Reworking a nanobody against a bacterial cold-shock protein

The target is a bacterial member of the cold-shock DNA-binding protein family, small proteins that typically bind single-stranded nucleic acids through exposed aromatic residues. The binder is a nanobody. Its structures and the direction of every change in binding were predicted by computer, and none was confirmed by measurement.

Target sequence: MLQEGKIKFFDSQKGFGFISPNEGNKDIFVHRNNVENLGFDQGLKDGEAVEFDVEETSKGLSAINVRSLA

Starting nanobody sequence: EVQLVESGGGLVQPGGSLRLSCAASGVTLRIIAMGWFRQAPGKGREFVATHIPYDGGSRTNYADSVKGRFTISRDNAGNSVYLQMNSLRAEDTAVYYCLFILAEPGNDDELFLYWGQGTQVTVSS

Predicted structure:
């Protein structure tokens, strides 16, 4: 289900980051391809509020349908 | 096969220091990032620090709770990553996991996360 959180960090050139959920205590991996409306080499700012879903994959938990709330 | 072995954990008094090491073997893919996460009892795994190599340098990122006290670095070969932990506090007590993020050449759309087995750090007076 949709969750809210804040970006721990996001590296726009490498295309990944981690999200700290507002509820819960596990930081969640995010790839840029799962961030809505993110342009080429654009990134999310540290501390930016986001909405997202969590998908369990063979590689662990990943954030999907990530969108900025700012 | 990629294998990550952490070491350097232990019991230390508040204000003390420890240096964690993570040695990677079997790394044949391109290293995108290296880092450290930690998991305290009853909590989820949280971000501590990353080292992201770039041509001619690197970028590092730290959780706010450890800035100024912890330093991430790597050896010259790039297959080991270290976490120097200074001014340790009881709240730093956790199992610390290293992370390598790898990618195949020419495929930055798929990243592979490899985690170590963890090393215990206990800060107690």
């Amino acid at each position: 289900m949709l969750q809210e959180g804040k970006i721990k960090f996001f590296d726009s050139q490498k295309g990944f980051g981690f999200i700290s959920p507002n509820e819960g205590n596990k930081d969640i991996f995010v790839h840029r391809n799962n961030v809505e409306n993110l342009g080429f080499d654009q990134g999310l700012k540290d501390g930016e509020a986001v909405e997202f879903d969590v998908e369990e994959t063979s590689k662990g938990l990943s954030a999907i349908n990530v969108r900025s709330l700012a | 096969e990629v294998q990550l072995v952490e070491s350097g954990g232990g019991l230390v008094q508040p204000g003390g220091s420890l240096r964690l090491s993570c040695a990677a073997s079997g790394v044949t893919l391109r290293i995108i990032a290296m880092g450290w996460f930690r998991q305290a009892p009853g909590k989820g795994r949280e971000f501590v620090a990353t080292h992201i190599p770039y041509d001619g340098g690197s970028r590092t990122n730290y959780a706010d709770s450890v800035k100024g006290r912890f330093t991430i670095s790597r050896d010259n070969a790039g297959n080991s990553v270290y976490l120097q932990m200074n001014s340790l506090r009881a709240e730093d007590t956790a199992v610390y996991y290293c992370l390598f993020i790898l990618a195949e050449p020419g495929n930055d759309d798929e990243l592979f996360l490899y985690w170590g087995q963890g090393t215990q750090v206990t800060v107690s007076s």

Residues are numbered sequentially along each chain as shown, not by an antibody scheme. The site on the target is a strand surface rich in phenylalanine (F9, F16, F18 and F29), with H31 close by. Charged and polar residues surround it: K8 and D11 on strands, and Q13, K14, N25, K26, D27, N33 and K59 in loops. A binder here must cover greasy aromatic rings while satisfying a mixed-charge rim.

In the starting model, the nanobody's CDR2 lay over F9, D11, Q13, K14 and F16. Its long CDR3 covered F16, F18, F29 and H31 and reached K59, while framework residues G44, R45 and F47 made hydrogen bonds to N25 and D27. Each round below is compared with the working design, meaning the best found up to that point.

1. The first round combined I52->R + Y54->L + D109->L in the starting design. I52 sat against the target's D11, K14 and F16; Y54 hydrogen-bonded to D11 and lay against Q13 and K14; D109 only grazed H31 and N33. The triple replacement was predicted to be strongly deleterious, and the working design stayed as it was. The model gave no trustworthy placement for the new side chains, so their contacts cannot be read. One likely problem is R52, which put a positive charge where a greasy residue had met F16 and K14.

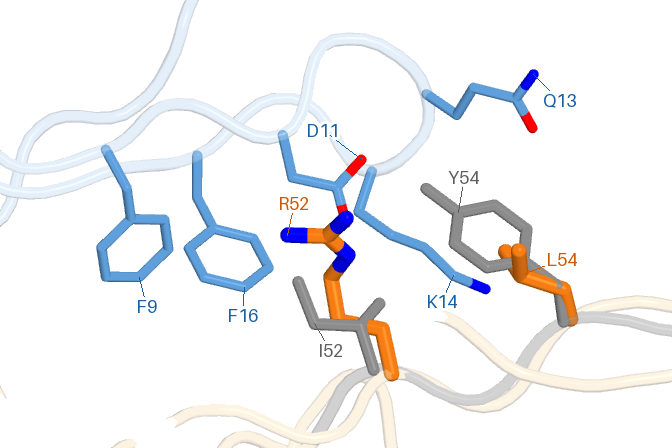
Close-up of I52->R and Y54->L with target residues F9, D11, Q13, K14 and F16; old side chains are gray, new ones orange and the target blue. Each close-up shows one of several predicted models, with close polar atoms joined by dashes; a bond that most other predictions lack is treated as absent in the text.

2. This round joined T50->I + P53->L + Y54->H, all in CDR2. T50 touched F9, P53 made a hydrogen bond to K14 through its backbone, and Y54 bonded to D11 while resting on Q13 and K14. The combination was a better predicted binder and became the working design. I50 now reached both F9 and F16, H54 hydrogen-bonded to D11 and Q13, and L53 merely brushed K14. The larger hydrophobic side chain at 50 probably suited the two phenylalanines, but the round does not separate the three contributions.

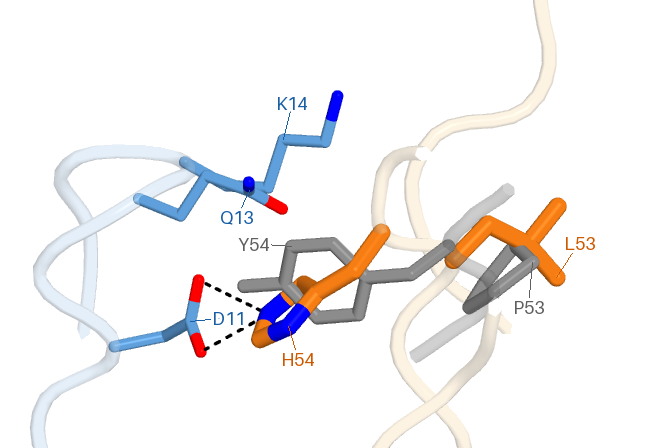
Close-up of Y54->H and P53->L with target residues D11, Q13 and K14.

3. Next came a single replacement, H54->D, at the residue that hydrogen-bonded to D11 and Q13 and lay against K14. It was predicted to be neutral, so H54 was kept. D54 gave up both hydrogen bonds but formed a salt bridge with K14. That attraction may have offset the losses, including the cost of placing a second acid near the target's D11.

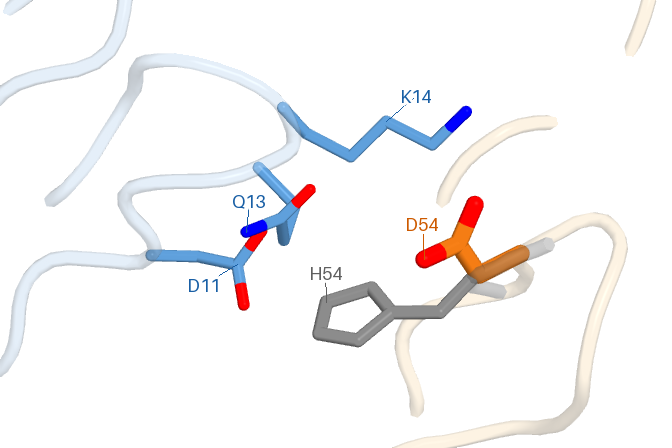
Close-up of H54->D with target residues D11, Q13 and K14.

4. I50->S changed the CDR2 residue resting on F9 and F16. This variant was a far poorer predicted binder and was not carried forward. No reliable pose emerged, so S50 has no contacts to describe. Serine is small and polar, and it probably could not replace the hydrophobic cover that isoleucine gave the two rings.

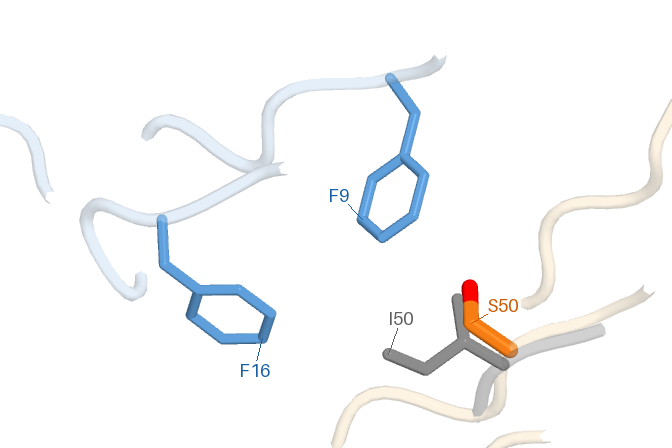
Close-up of I50->S with target residues F9 and F16.

5. L99->M turned to CDR3, where L99 lay against the target's F18. The predicted effect was neutral, and the working design kept its leucine. M99 held no lasting contact with the target. The contact with F18 therefore seems to contribute little by itself.

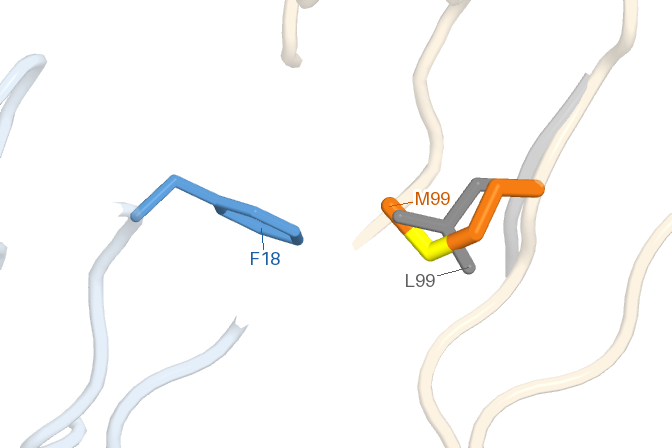
Close-up of L99->M with target residue F18.

6. I50->K returned to the position facing F9 and F16, this time with a long, positively charged side chain. Predicted binding fell sharply, and I50 stayed. Again the model offered no dependable pose. Burying a charge against two phenylalanines is unfavorable, which is the likeliest explanation.

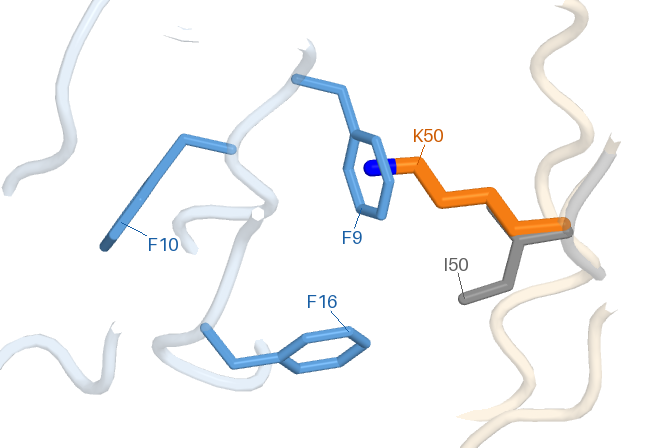
Close-up of I50->K, laid onto the earlier design's pose, with target residues F9, F10 and F16.

7. R59->L removed a CDR2 arginine that formed a salt bridge with D11 and whose side chain hydrogen-bonded to the backbone of F10. The change came out as neutral, and R59 remained. L59 had no steady contact with the target, and H54 lost its hydrogen bond to Q13. The arginine's polar contacts looked strong on paper, yet they appear to have added little net benefit.

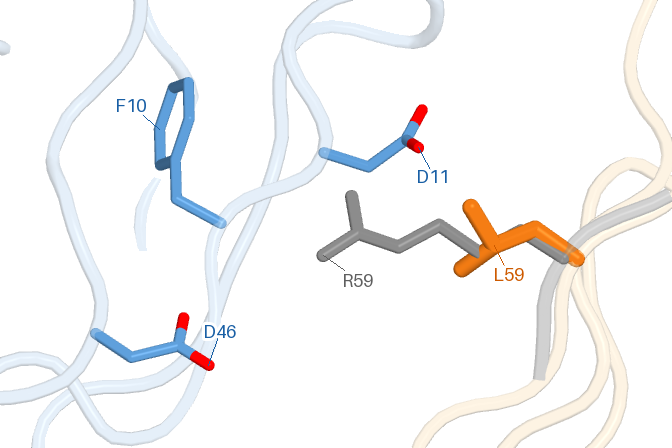
Close-up of R59->L with target residues F10, D11 and D46.

8. Three replacements were made together: I52->L + D109->T + F112->V. I52 covered D11, K14 and F16, D109 hydrogen-bonded to N33, and F112 just reached K59. The set was predicted to be markedly deleterious and was dropped. L52 kept D11 and F16 but lost K14, T109 exchanged N33 for H31, and V112 rested on K59. R59 also lost its salt bridge with D11, though round 7 suggests that this alone would matter little. Which replacement did the damage is unknown.

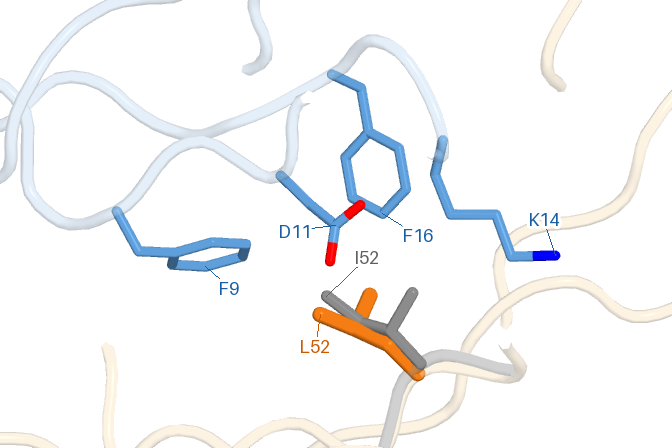
Close-up of I52->L with target residues F9, D11, K14 and F16.

9. R59->A tried a smaller residue in place of the arginine that bridged to D11 and bonded to the backbone of F10. This was a better predicted binder, and A59 joined the working design. The alanine scarcely met D11. The contacts do not explain the gain, or why alanine was favored when leucine was only neutral; its small size may have helped.

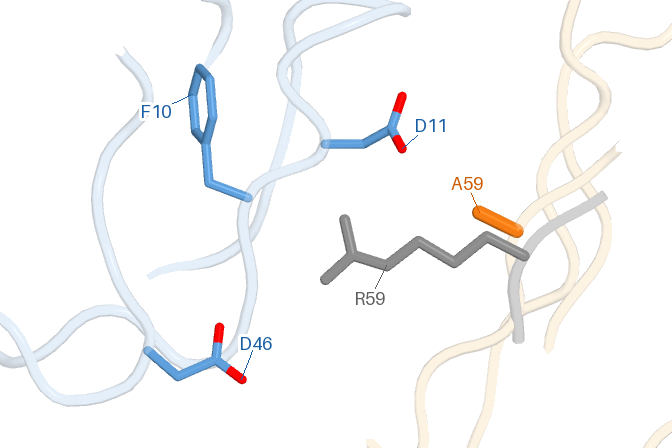
Close-up of R59->A with target residues F10, D11 and D46.

10. L111->Y altered a central CDR3 residue that lay against F16, F29 and H31. The replacement was predicted to be beneficial and was carried forward. Y111 kept all three neighbors, added contact with K14, and formed a side-chain hydrogen bond to K14's backbone. Elsewhere, H54 lost its bond to Q13 and D108 its salt bridge with K14. Tyrosine probably suited the site by pairing an aromatic ring with a polar hydroxyl group.

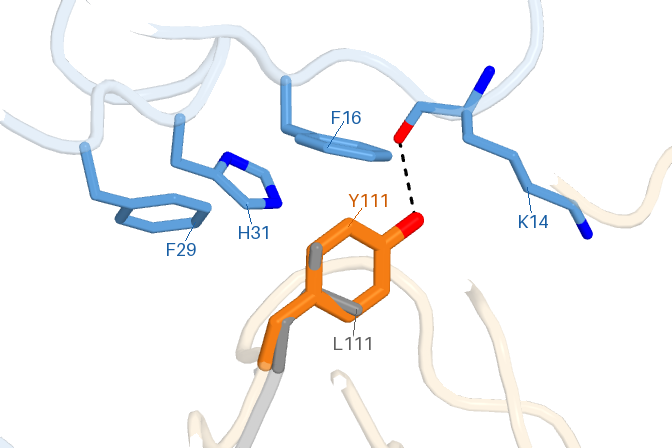
Close-up of L111->Y with target residues K14, F16, F29 and H31.

11. L99->V shortened the side chain that touched F18. Predicted binding was essentially unchanged, and L99 was retained. V99, like methionine before it, had no stable target contact. This again suggests that the contact with F18 is dispensable.

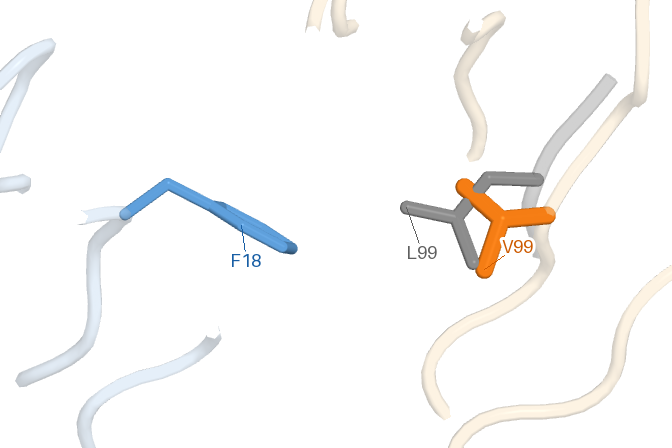
Close-up of L99->V with target residue F18.

12. L99->R + E110->S + Y111->I changed three CDR3 residues at once. L99 met F18, E110 formed a salt bridge with K59, and Y111 spanned K14, F16, F29 and H31. The trio was a much poorer predicted binder, so the working design stood. No confident placement was available for the new residues. Losing E110's charge pairing and Y111's hydroxyl are both plausible causes, but they cannot be told apart here.

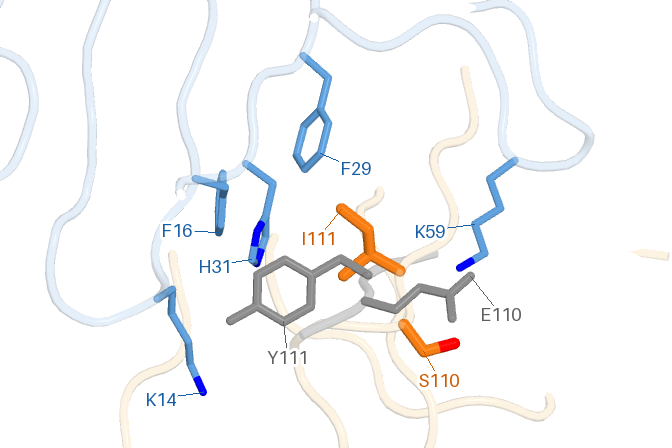
Close-up of Y111->I and E110->S with target residues K14, F16, F29, H31 and K59.

13. L113->F enlarged the CDR3 leucine that sat against F29. The outcome was a large predicted loss, and L113 was kept. F113 still met F29, but L99 lost F18, Y111 lost K14 and F112 lost K59. The bulkier ring may have disturbed its neighbors in the loop.

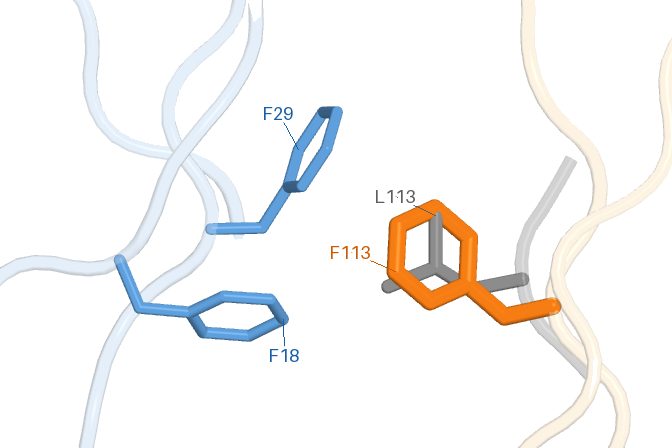
Close-up of L113->F with target residues F18 and F29.

14. L113->Y tested another large aromatic residue against F29. It too was predicted to be strongly deleterious and was left out. On paper Y113 gained a great deal: contact with K59 and G60, plus side-chain hydrogen bonds to S62 and the backbone of L61. These contacts do not account for the loss. Excess bulk remains a possible reason, as it was for phenylalanine.

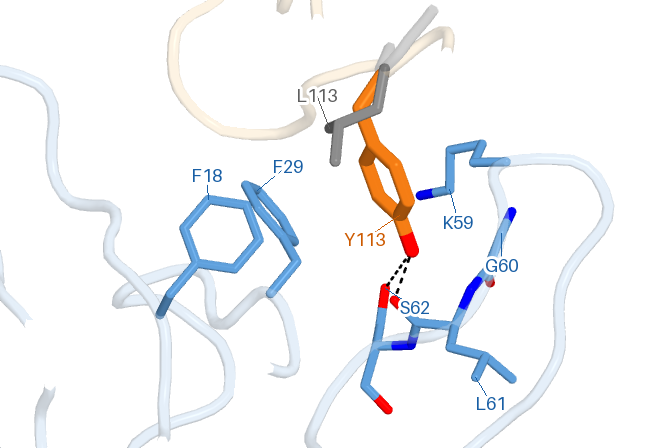
Close-up of L113->Y with target residues F18, F29, K59, G60, L61 and S62.

15. D108->S + D109->Q + Y111->V came next. D108 made a backbone hydrogen bond to H31, D109 bonded to N33, and Y111 covered K14, F16, F29 and H31. Together they gave a far poorer predicted binder, and none was adopted. S108 only skimmed K14 and H31, Q109 turned to H31, and V111 kept F29 alone. The reduced cover at 111 probably hurt, though the other two changes may have contributed.

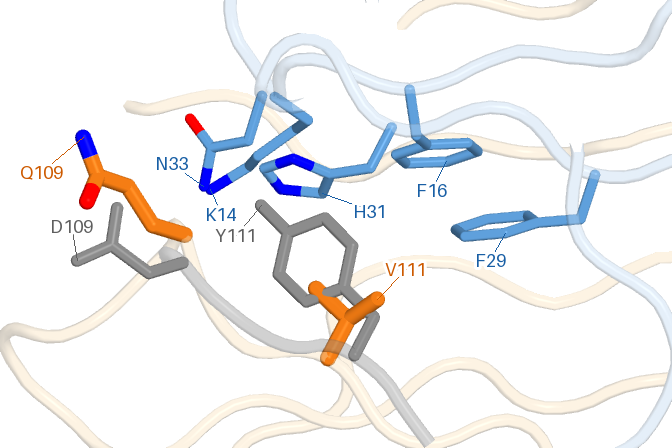
Close-up of Y111->V and D109->Q with target residues K14, F16, F29, H31 and N33.

16. I101->P + D109->E + L113->M affected the residues meeting F16, N33 and F29 respectively. The predicted effect was heavily deleterious, and the working design did not change. P101 and M113 kept their phenylalanine partners, while E109 reached N33 through its backbone. However, the whole pose shifted: F47 lost K8, and both E110 and F112 lost K59. Proline's rigidity may have reshaped the loop, but the round does not isolate it.

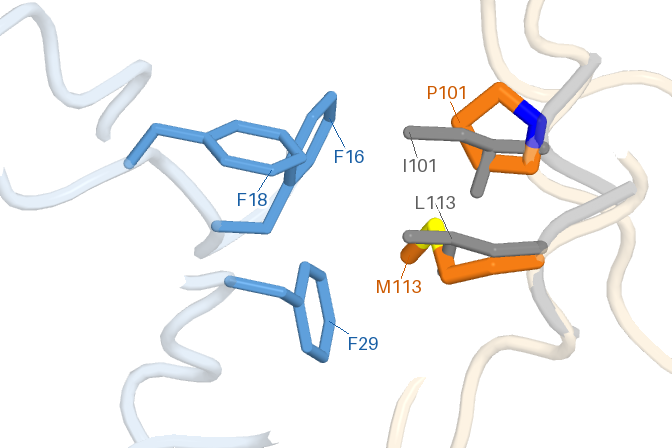
Close-up of L113->M and I101->P with target residues F16, F18 and F29.

17. I52->T + D108->E + F112->Y replaced residues contacting D11, K14 and F16 (I52), H31 (D108) and K59 (F112). The combination was predicted to be neutral and was not carried forward. T52 and Y112 kept their predecessors' partners, and E108 added a salt bridge with K14 to the backbone bond with H31. Preserved contacts fit an unchanged result, although small opposing effects could be hidden.

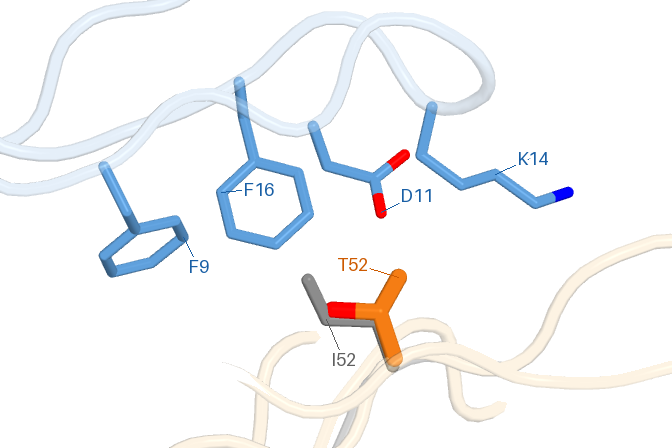
Close-up of I52->T with target residues F9, D11, K14 and F16.

18. I32->W + F112->W + L113->Y introduced three large aromatics where the old residues met K14, K59 and F29. The triple was a much poorer predicted binder and was rejected. W32 and W112 held their lysines, and Y113 added K59, G60 and the backbone of L61. Meanwhile Y111 lost its contacts with K14 and F16. L113->Y had been just as harmful alone, so it probably accounts for much of the loss.

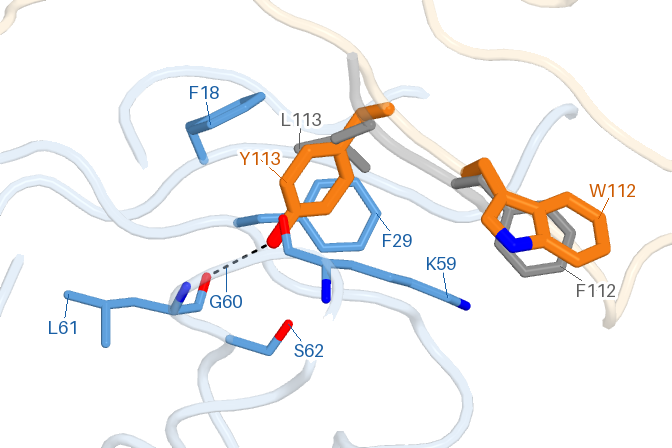
Close-up of L113->Y and F112->W with target residues F18, F29, K59, G60, L61 and S62.

19. I32->D + L53->E + Y111->S put two acids near K14, which I32 touched and L53 grazed, and removed the tyrosine spanning K14, F16, F29 and H31. The set was predicted to be deleterious, and the working design was kept. D32 did form a salt bridge with K14, but E53 hardly met it, and S111 retained only F29. I50 also lost F16, and E110 lost K59. The new charge pairing apparently could not make up for the lost cover, in which the small serine probably played a part.

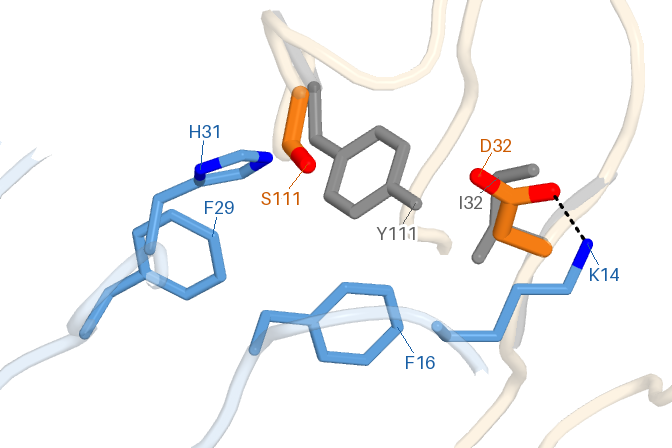
Close-up of Y111->S and I32->D with target residues K14, F16, F29 and H31.

The best design overall was therefore the one reached in round 10, carrying T50->I, P53->L, Y54->H, R59->A and L111->Y. It was predicted to bind far better than the starting nanobody.

Final nanobody sequence: EVQLVESGGGLVQPGGSLRLSCAASGVTLRIIAMGWFRQAPGKGREFVAIHILHDGGSATNYADSVKGRFTISRDNAGNSVYLQMNSLRAEDTAVYYCLFILAEPGNDDEYFLYWGQGTQVTVSS

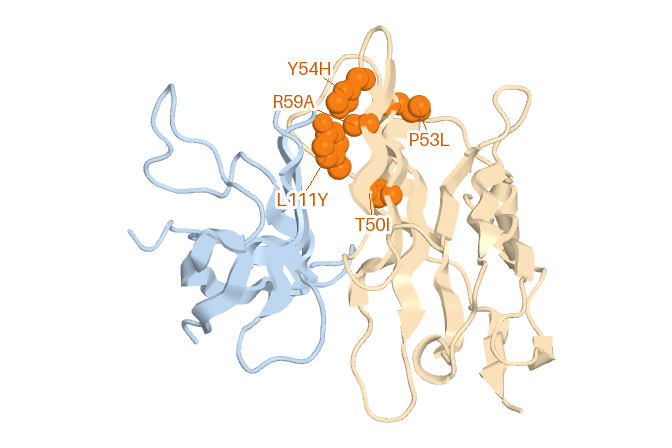
The whole final complex, with the target pale blue, the binder pale orange and the side chains that differ from the start shown as orange spheres.

What this target wants, as far as the predictions go, is a greasy center with a selectively polar rim. Binder position 50 favors isoleucine against F9 and F16; serine and lysine there were each strongly disfavored alone. Position 111 favors tyrosine, which beat leucine directly; isoleucine, valine and serine appeared only in losing combinations. Position 113 favors leucine against F29, since phenylalanine and tyrosine each failed alone despite keeping that contact.

Other positions are less certain. At 52, isoleucine is a sound choice and threonine was tolerated in a neutral set, while arginine and leucine occurred only in losing sets. Histidine or aspartate seems acceptable at 54, facing D11, Q13 and K14. Position 99 tolerates leucine, methionine or valine. D109 and E110, which meet N33 and K59, are prudent to keep, though no round tested either alone.

Position 59 is a caution: the predictions favored a small alanine over an arginine with a salt bridge. They advise against placing charge or small polar groups over the phenylalanines, against adding bulk at 113, and against judging a replacement by its number of new contacts.